# Substitutions in a nanobody directed at a thioesterase

An arginine stands on a loop of the target, a thioesterase from Actinomycetes, at the edge of a patch of β-strands. The binder, a nanobody of 123 residues, surrounds this arginine with polar side chains and lays its CDR3 loop across the strands.

Target sequence: MIRVTPPCWSAEVRYAEADQQGVVFNAHYLLYCDEAMGAFCAQHHILEFAQLVRLKTSTLTWHAPARWGDTIDVFVSVAGLGRTSVSIQFELRVGERSCCTVDTVYVYADDAGAPQPIPDTIRQVLLPENDTR

Starting binder: QVQLVESGGGLAKPGGSLRLSCVATGTFDSILDMGWYRQAPGKDRELVAEISDGGITNYADSVKGRFTISRDDAKNAVYLQMSDLKSEDTAVYYCNIDVIFREGNTLGVDDYWGQGTRVTVSS

In silico complex, binder last:
Amino acid sequence: MIRVTPPCWSAEVRYAEADQQGVVFNAHYLLYCDEAMGAFCAQHHILEFAQLVRLKTSTLTWHAPARWGDTIDVFVSVAGLGRTSVSIQFELRVGERSCCTVDTVYVYADDAGAPQPIPDTIRQVLLPENDTR
Amino acid sequence: QVQLVESGGGLAKPGGSLRLSCVATGTFDSILDMGWYRQAPGKDRELVAEISDGGITNYADSVKGRFTISRDDAKNAVYLQMSDLKSEDTAVYYCNIDVIFREGNTLGVDDYWGQGTRVTVSS
């Protein structure tokens, strides 16, 4: 299936991000997702949301390695929405090759770290677009 | 699917106490935060208290010092201890929880509401 949505964030893998075999260290995939989450929220005019969410849990599934010199494209989709939480799926690709899928739960929190309801204005942005065509 | 069963409401006199309970049953991986909301006649539903899976609590200003929220993860339950009840505490109280669903590595979230338990505070 050909993807018609552009990635939320893209970057070339840096030399320092790869091990001696040129393969990206696992921890950097979470940094790529963090950049993509910030970009997603900025693109939808809810950057403040990205600044207030706390990562609760994240599950990474690797399908293929990304290597030094590759361009990693990160795609973001909203998989679910609770009262104070949102589940986001990140797909990290090099060209047509899926490298990693990351299933993440974020919790919206106040300055003290207490969970709080996602505001209705932000909730409307996060709801899936209804495609009835 | 998830069901919430609330209990503990009823009639109380001003200055009295009630303890609300909410128990979650059904299929889910874990519970994130749990909370109590209330809706008085003619008013919008408002937050009363909430508690995270890490034990961080938040209370509406109108109930601070009088109400205490707690949770028991072994029973999938959340409680609201209400003390020094006032007539303005009269409302239907609703339980809400956020849950994680896990299928393999795929994660989902959703929230659920109880049907409500009535609290009436009058002399």

The arginine is target R83, and a second positive charge, target K56, faces the binder's CDR1 and CDR2. Residues are numbered sequentially along each chain, not by an antibody scheme. All structures and binding effects described here are computed, and none has been measured.

## V99P

If V99P is introduced into the binder, binding is predicted to weaken. V99 lies in CDR3 and has no lasting contact with the target, yet the mutant cannot be placed reliably. Contacts do not explain this, although proline, which restricts the backbone and lacks an amide hydrogen, may distort the loop.

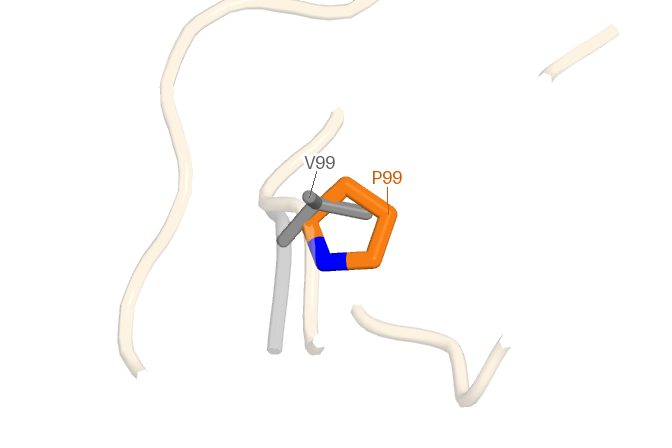
V99P, with the old side chain gray and the new one orange; target residues, blue in the close-ups, are too distant to appear here. Each close-up shows one of several predicted models, with close polar atoms joined by dashes; the discussion ignores those that don't recur across predictions.

## D98N + D111N

Following D98N + D111N, the modelled complex is less stable. Both aspartates belong to CDR3 and lie against target G82 and R83. D98 hydrogen bonds to the backbone of R83 and T84 and to the T84 and S85 hydroxyls, while D111 bonds to the R83 backbone. With both charges removed, no dependable binding mode emerges, but this mutant alone cannot show which substitution is responsible.

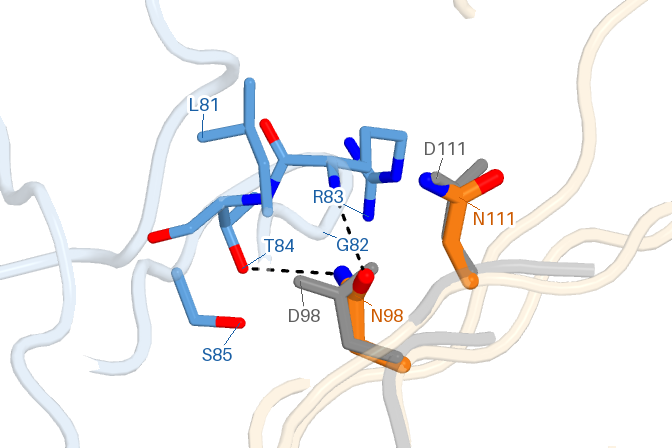
D98N + D111N beside target L81 through S85.

## D110L

If D110L is made, the binder is expected to bind about equally well. Aspartate and leucine at this CDR3 position both merely graze target L81 and G82, so the added hydrophobic surface probably has little to cover. Elsewhere, binder Y37 loses its hydrogen bond to R83. The substitution is not kept.

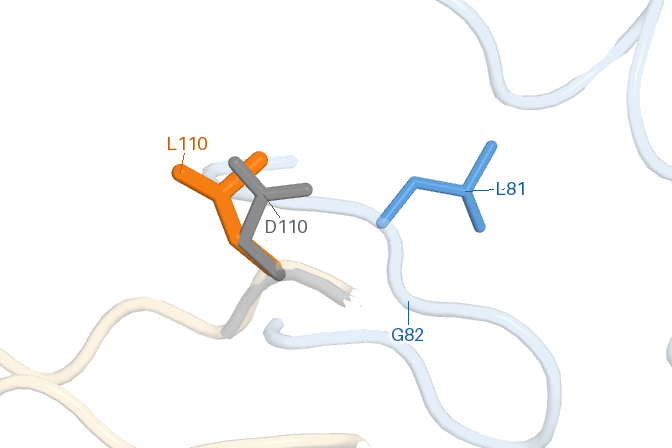
D110L near target L81 and G82.

## T106S

The T106S mutant should, by prediction, bind about as avidly as the best design so far. In CDR3, T106 only brushes target D103, and serine brushes D103 and Q89. The threonine methyl group appears to contribute little, and the starting design stands.

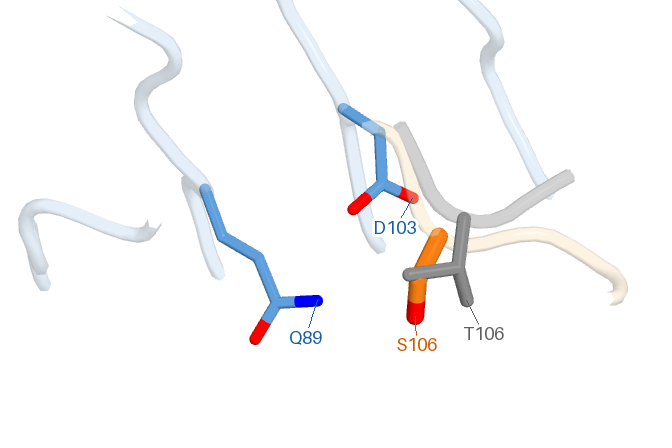
T106S near target Q89 and D103.

## D33I

For D33I, binding is expected to fall. D33, in CDR1, forms a salt bridge with target R83, hydrogen bonds to T84, and rests against T84 and P115. Isoleucine offers neither charge nor a hydrogen-bonding side chain, which may be why the mutant has no well-defined position on the target.

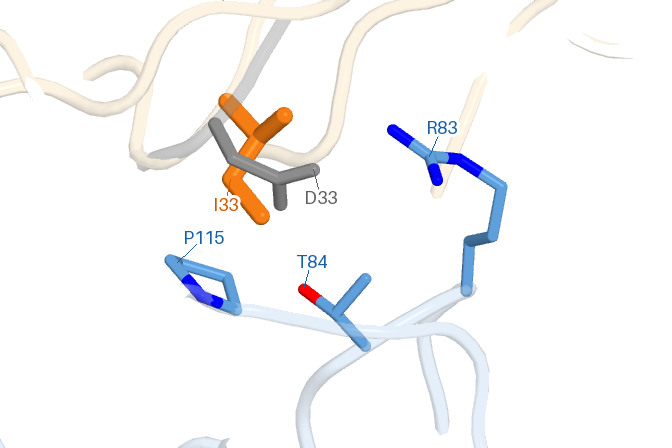
D33I with target R83, T84 and P115.

## D53Y

After D53Y, the binder shows a predicted loss in affinity. D53, in CDR2, forms a salt bridge with target K56. Tyrosine replaces that compact charge with a large neutral ring, and the docking becomes uncertain. Either the lost charge or the added bulk could be the cause.

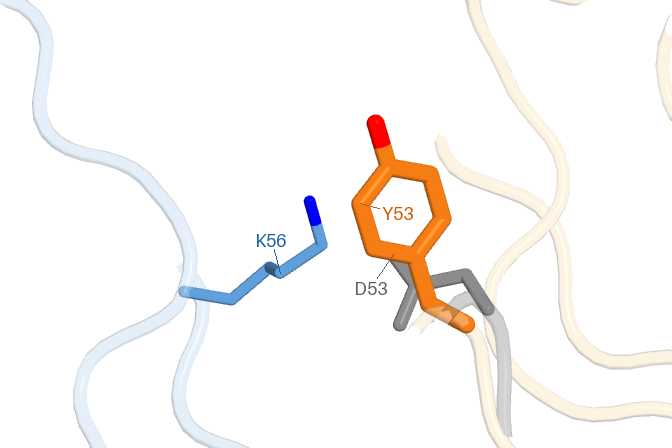
D53Y opposite target K56.

## D33N + D53Y

If D33N + D53Y is introduced, computed binding weakens. The pair removes the CDR1 salt bridge to target R83 and the CDR2 salt bridge to K56, leaving no trustworthy model of the complex. Because D53Y has this effect by itself, we cannot tell whether asparagine is tolerated at position 33.

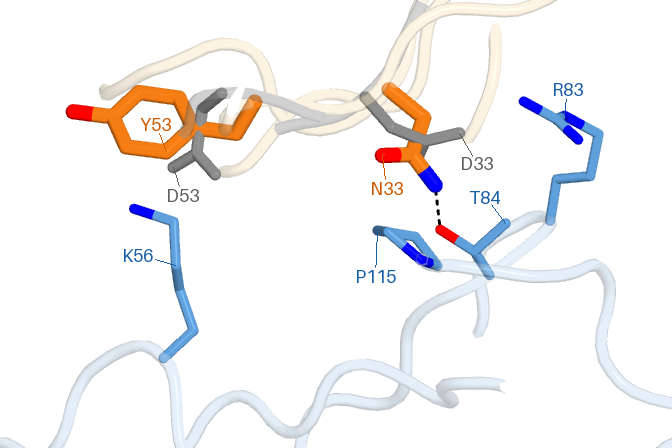
D33N + D53Y with target K56, R83, T84 and P115.

## D111R

Following D111R, the complex is predicted to be less stable. The original CDR3 aspartate touches target G82 and accepts a hydrogen bond from the R83 backbone. Arginine brings a long, positive side chain close to R83, so repulsion or crowding could account for the mutant's failure to settle on the site.

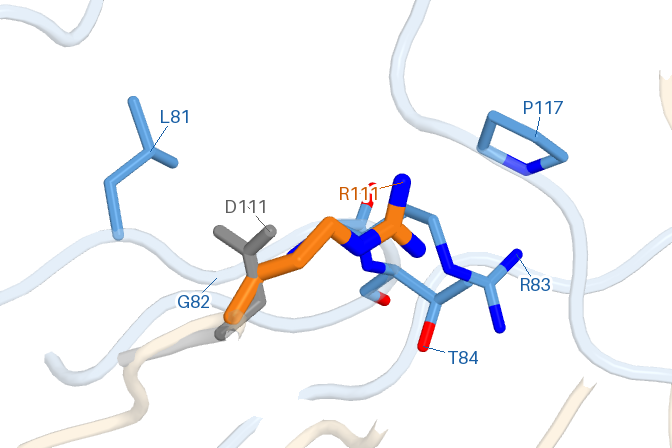
D111R, laid onto the earlier design's pose, beside target L81 through T84 and P117.

## D98M

If D98M is made, the binder is expected to bind worse. The aspartate at this CDR3 position gathers hydrogen bonds from target R83, T84 and S85. Methionine cannot reproduce that polar network, a likely reason that no convincing complex is found.

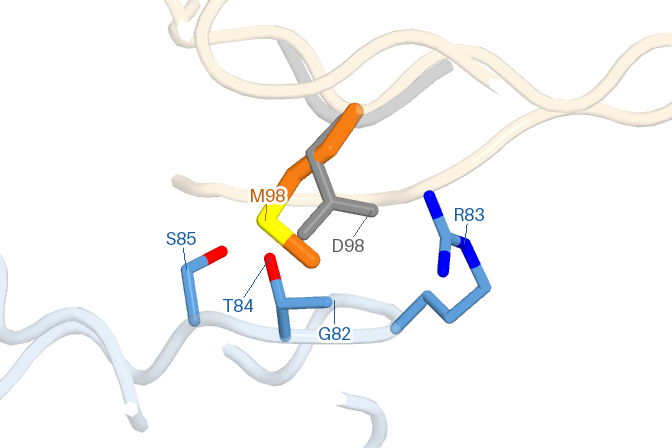
D98M, laid onto the earlier design's pose, at target G82 through S85.

## L107W

The L107W mutant is predicted to bind less avidly than the best design so far. Binder L107, in CDR3, lies against D103 and V105 on a target strand. With tryptophan, the binder's placement is unresolved, suggesting that a broad, rigid ring fits this surface poorly.

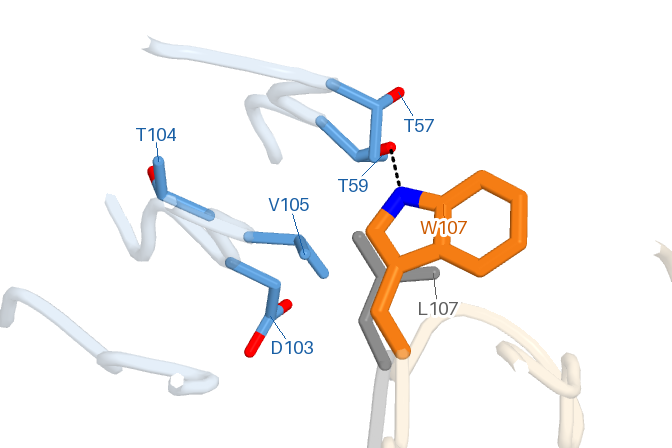
L107W over target T57, T59, D103, T104 and V105.

## D111N

For D111N, the model expects binding to rise. The CDR3 asparagine still touches target G82, but gives up the aspartate's contacts with R83, and binder N96 also loses its hydrogen bond to R83. These losses do not explain the gain. One possibility is that R83, already paired with binder D33 and E50, has enough negative charge around it.

This mutant becomes the best design so far. It also points to D98N as the likely liability in D98N + D111N.

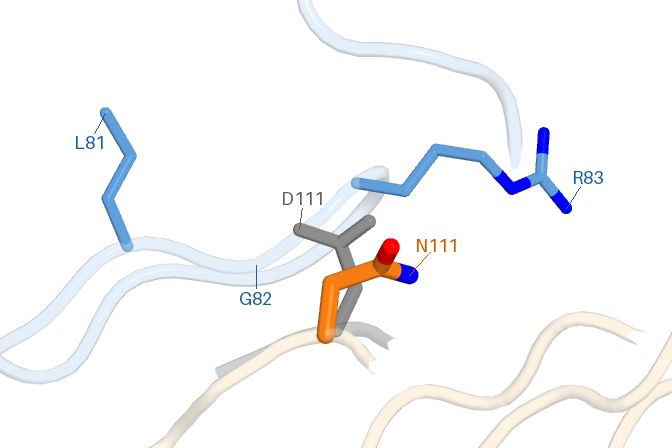
D111N beside target L81, G82 and R83.

## N96D

After N96D, predicted affinity is roughly level with the best design so far. N96, at the base of CDR3, now has only marginal contact with target R83, whereas aspartate presses against it and forms a salt bridge. A new ion pair need not help, since its attraction may be offset by the cost of shedding water and approaching other acids. N96 is retained.

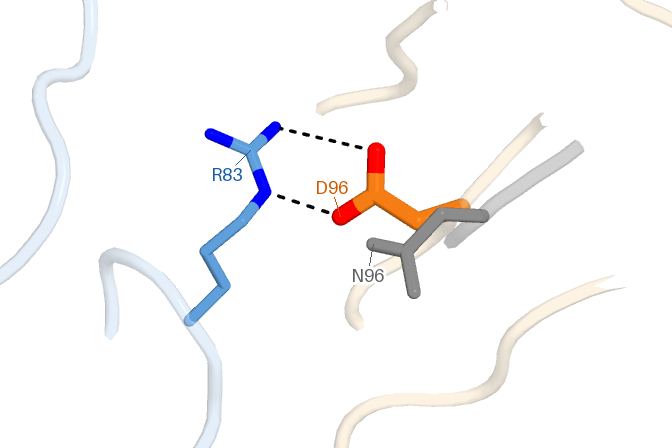
N96D beside target R83.

## D98E

If D98E is introduced, binding is predicted to improve. Like aspartate, glutamate at this CDR3 position bonds to the backbone of target R83, T84 and S85 and to the T84 and S85 hydroxyls, but it also packs against T84. Binder N111 trades its G82 contact for a hydrogen bond to the R83 backbone, while binder D33 loses its bond to T84.

The extra methylene group may seat the carboxylate more comfortably in the loop. D98E is carried forward with D111N.

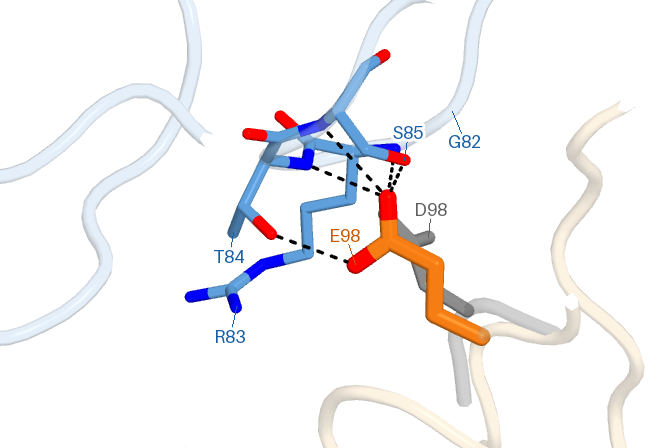
D98E at target G82 through S85.

## G54D + L107M

Following G54D + L107M, the modelled complex is more stable. In CDR2, G54 has no persistent target contact, whereas D54 forms a salt bridge with K56. In CDR3, methionine keeps leucine's contacts with target D103 and V105 and its backbone hydrogen bond to S87, and extends to T57 and T104.

An acid complements the lysine, and a flexible, unbranched chain may follow the strand surface where tryptophan cannot. Either could supply the gain, and both join the best design so far.

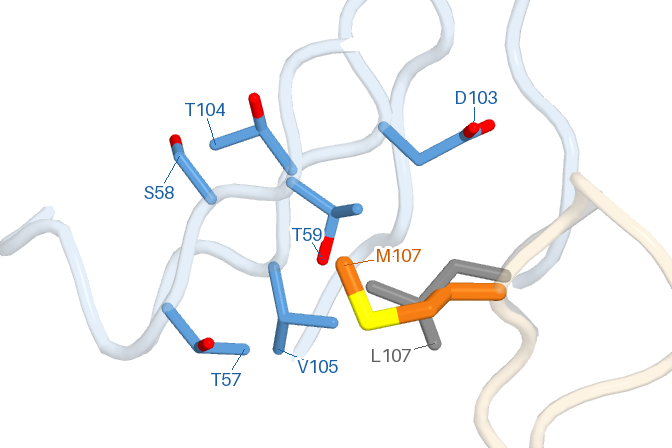
The L107M substitution over target T57 through T59 and D103 through V105.

## E98D + M107L

If E98D + M107L is made, the binder is expected to bind worse. Both CDR3 positions revert to their starting residues. D98 keeps the hydrogen bonds but no longer packs against target T84, and L107 lacks the T104 contact and the backbone bond to S87.

Elsewhere in the binder, V109 gains a backbone bond to S87, D33 regains its bond to T84, and N111 exchanges its R83 bond for contact with G82. The decline agrees with the earlier benefit of D98E, but does not isolate the contribution of methionine.

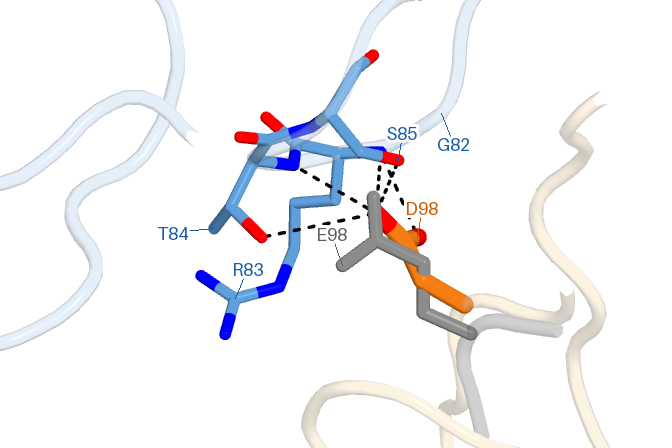
The E98D substitution at target G82 through S85.

## D54Y + E98G

The D54Y + E98G mutant should, by prediction, bind far less avidly than the best design so far. In CDR2, tyrosine only skims target K56, where aspartate makes a salt bridge. In CDR3, glycine loses all of glutamate's steady contacts with the target loop, and binder R102 also loses its hydrogen bond to T59. The other mutants at position 98 make E98G a strong suspect, although the two effects are not separated.

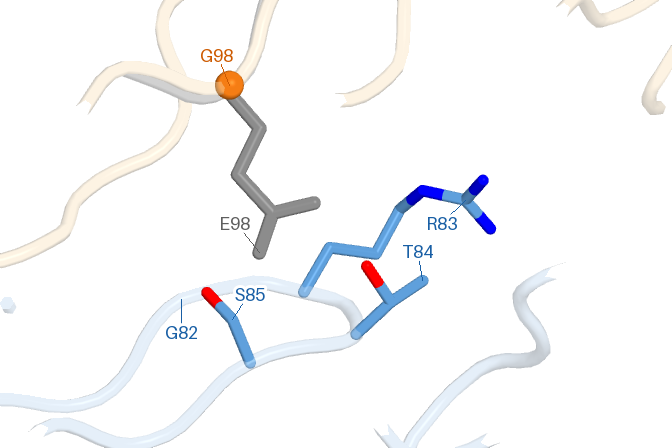
The E98G substitution at target G82 through S85.

## V109H

For V109H, binding is expected to fall sharply. This CDR3 valine nestles among target G80, L81, S85, V86, S87 and V105. Histidine is larger and more polar, and the mutant yields no credible arrangement with the target, which suggests a snug site suited to a small aliphatic group.

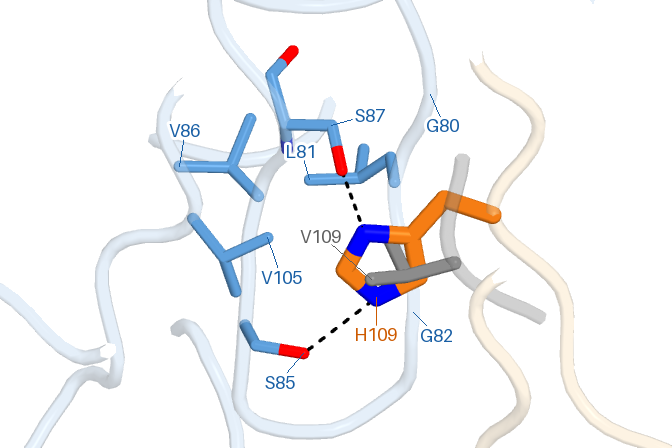
V109H among target G80 through G82, S85 through S87, and V105.

## L32I

After L32I, the binder shows a computed loss in affinity. L32, in CDR1, contacts target K56 and V107. Isoleucine keeps only the V107 contact, and the salt bridge from binder D54 to K56 also disappears. Leucine may help hold the lysine in position, in a way that its β-branched isomer cannot. L32 is retained.

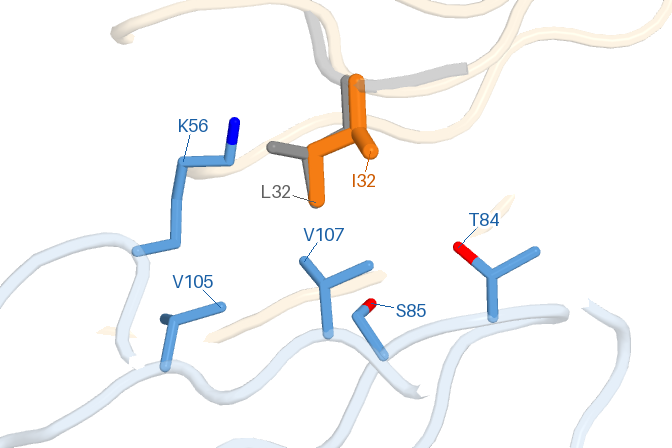
L32I near target K56, T84, S85, V105 and V107.

## The resulting design

The best design overall carries G54D + D98E + L107M + D111N. It is predicted to bind far better than the starting nanobody, with moderate confidence in the modelled interface.

Final binder: QVQLVESGGGLAKPGGSLRLSCVATGTFDSILDMGWYRQAPGKDRELVAEISDDGITNYADSVKGRFTISRDDAKNAVYLQMSDLKSEDTAVYYCNIEVIFREGNTMGVDNYWGQGTRVTVSS

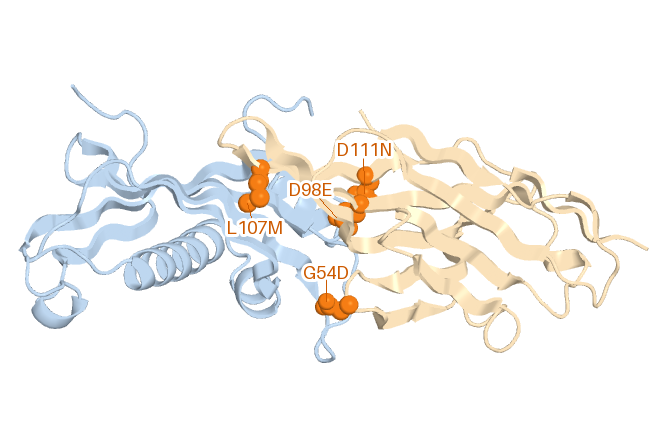
The final complex, with the target pale blue, the binder pale orange and the side chains that differ from the start shown as orange spheres.

## What the target asks of a binder

At the target loop around R83, the predictions favor a carboxylate at binder position 98, preferably glutamate, to accept hydrogen bonds from backbone and hydroxyl groups. R83 itself is met by binder D33, E50 and Y37. Further charge brings no evident reward: aspartate at 96 changes little, and neutral asparagine is preferred at 111.

At target K56, the favored design presents acids at binder positions 53 and 54, with leucine at 32 against the lysine. Across the strands, it uses aliphatic side chains, with a compact valine at 109 and methionine at 107, although the advantage of methionine over leucine is not established on its own. Binder positions 106 and 110 are peripheral and tolerate the substitutions tried.

The predictions discourage replacing the acids at 33, 53 or 98 with hydrophobic residues, and placing rings at 107 or 109, arginine at 111, proline at 99 or isoleucine at 32.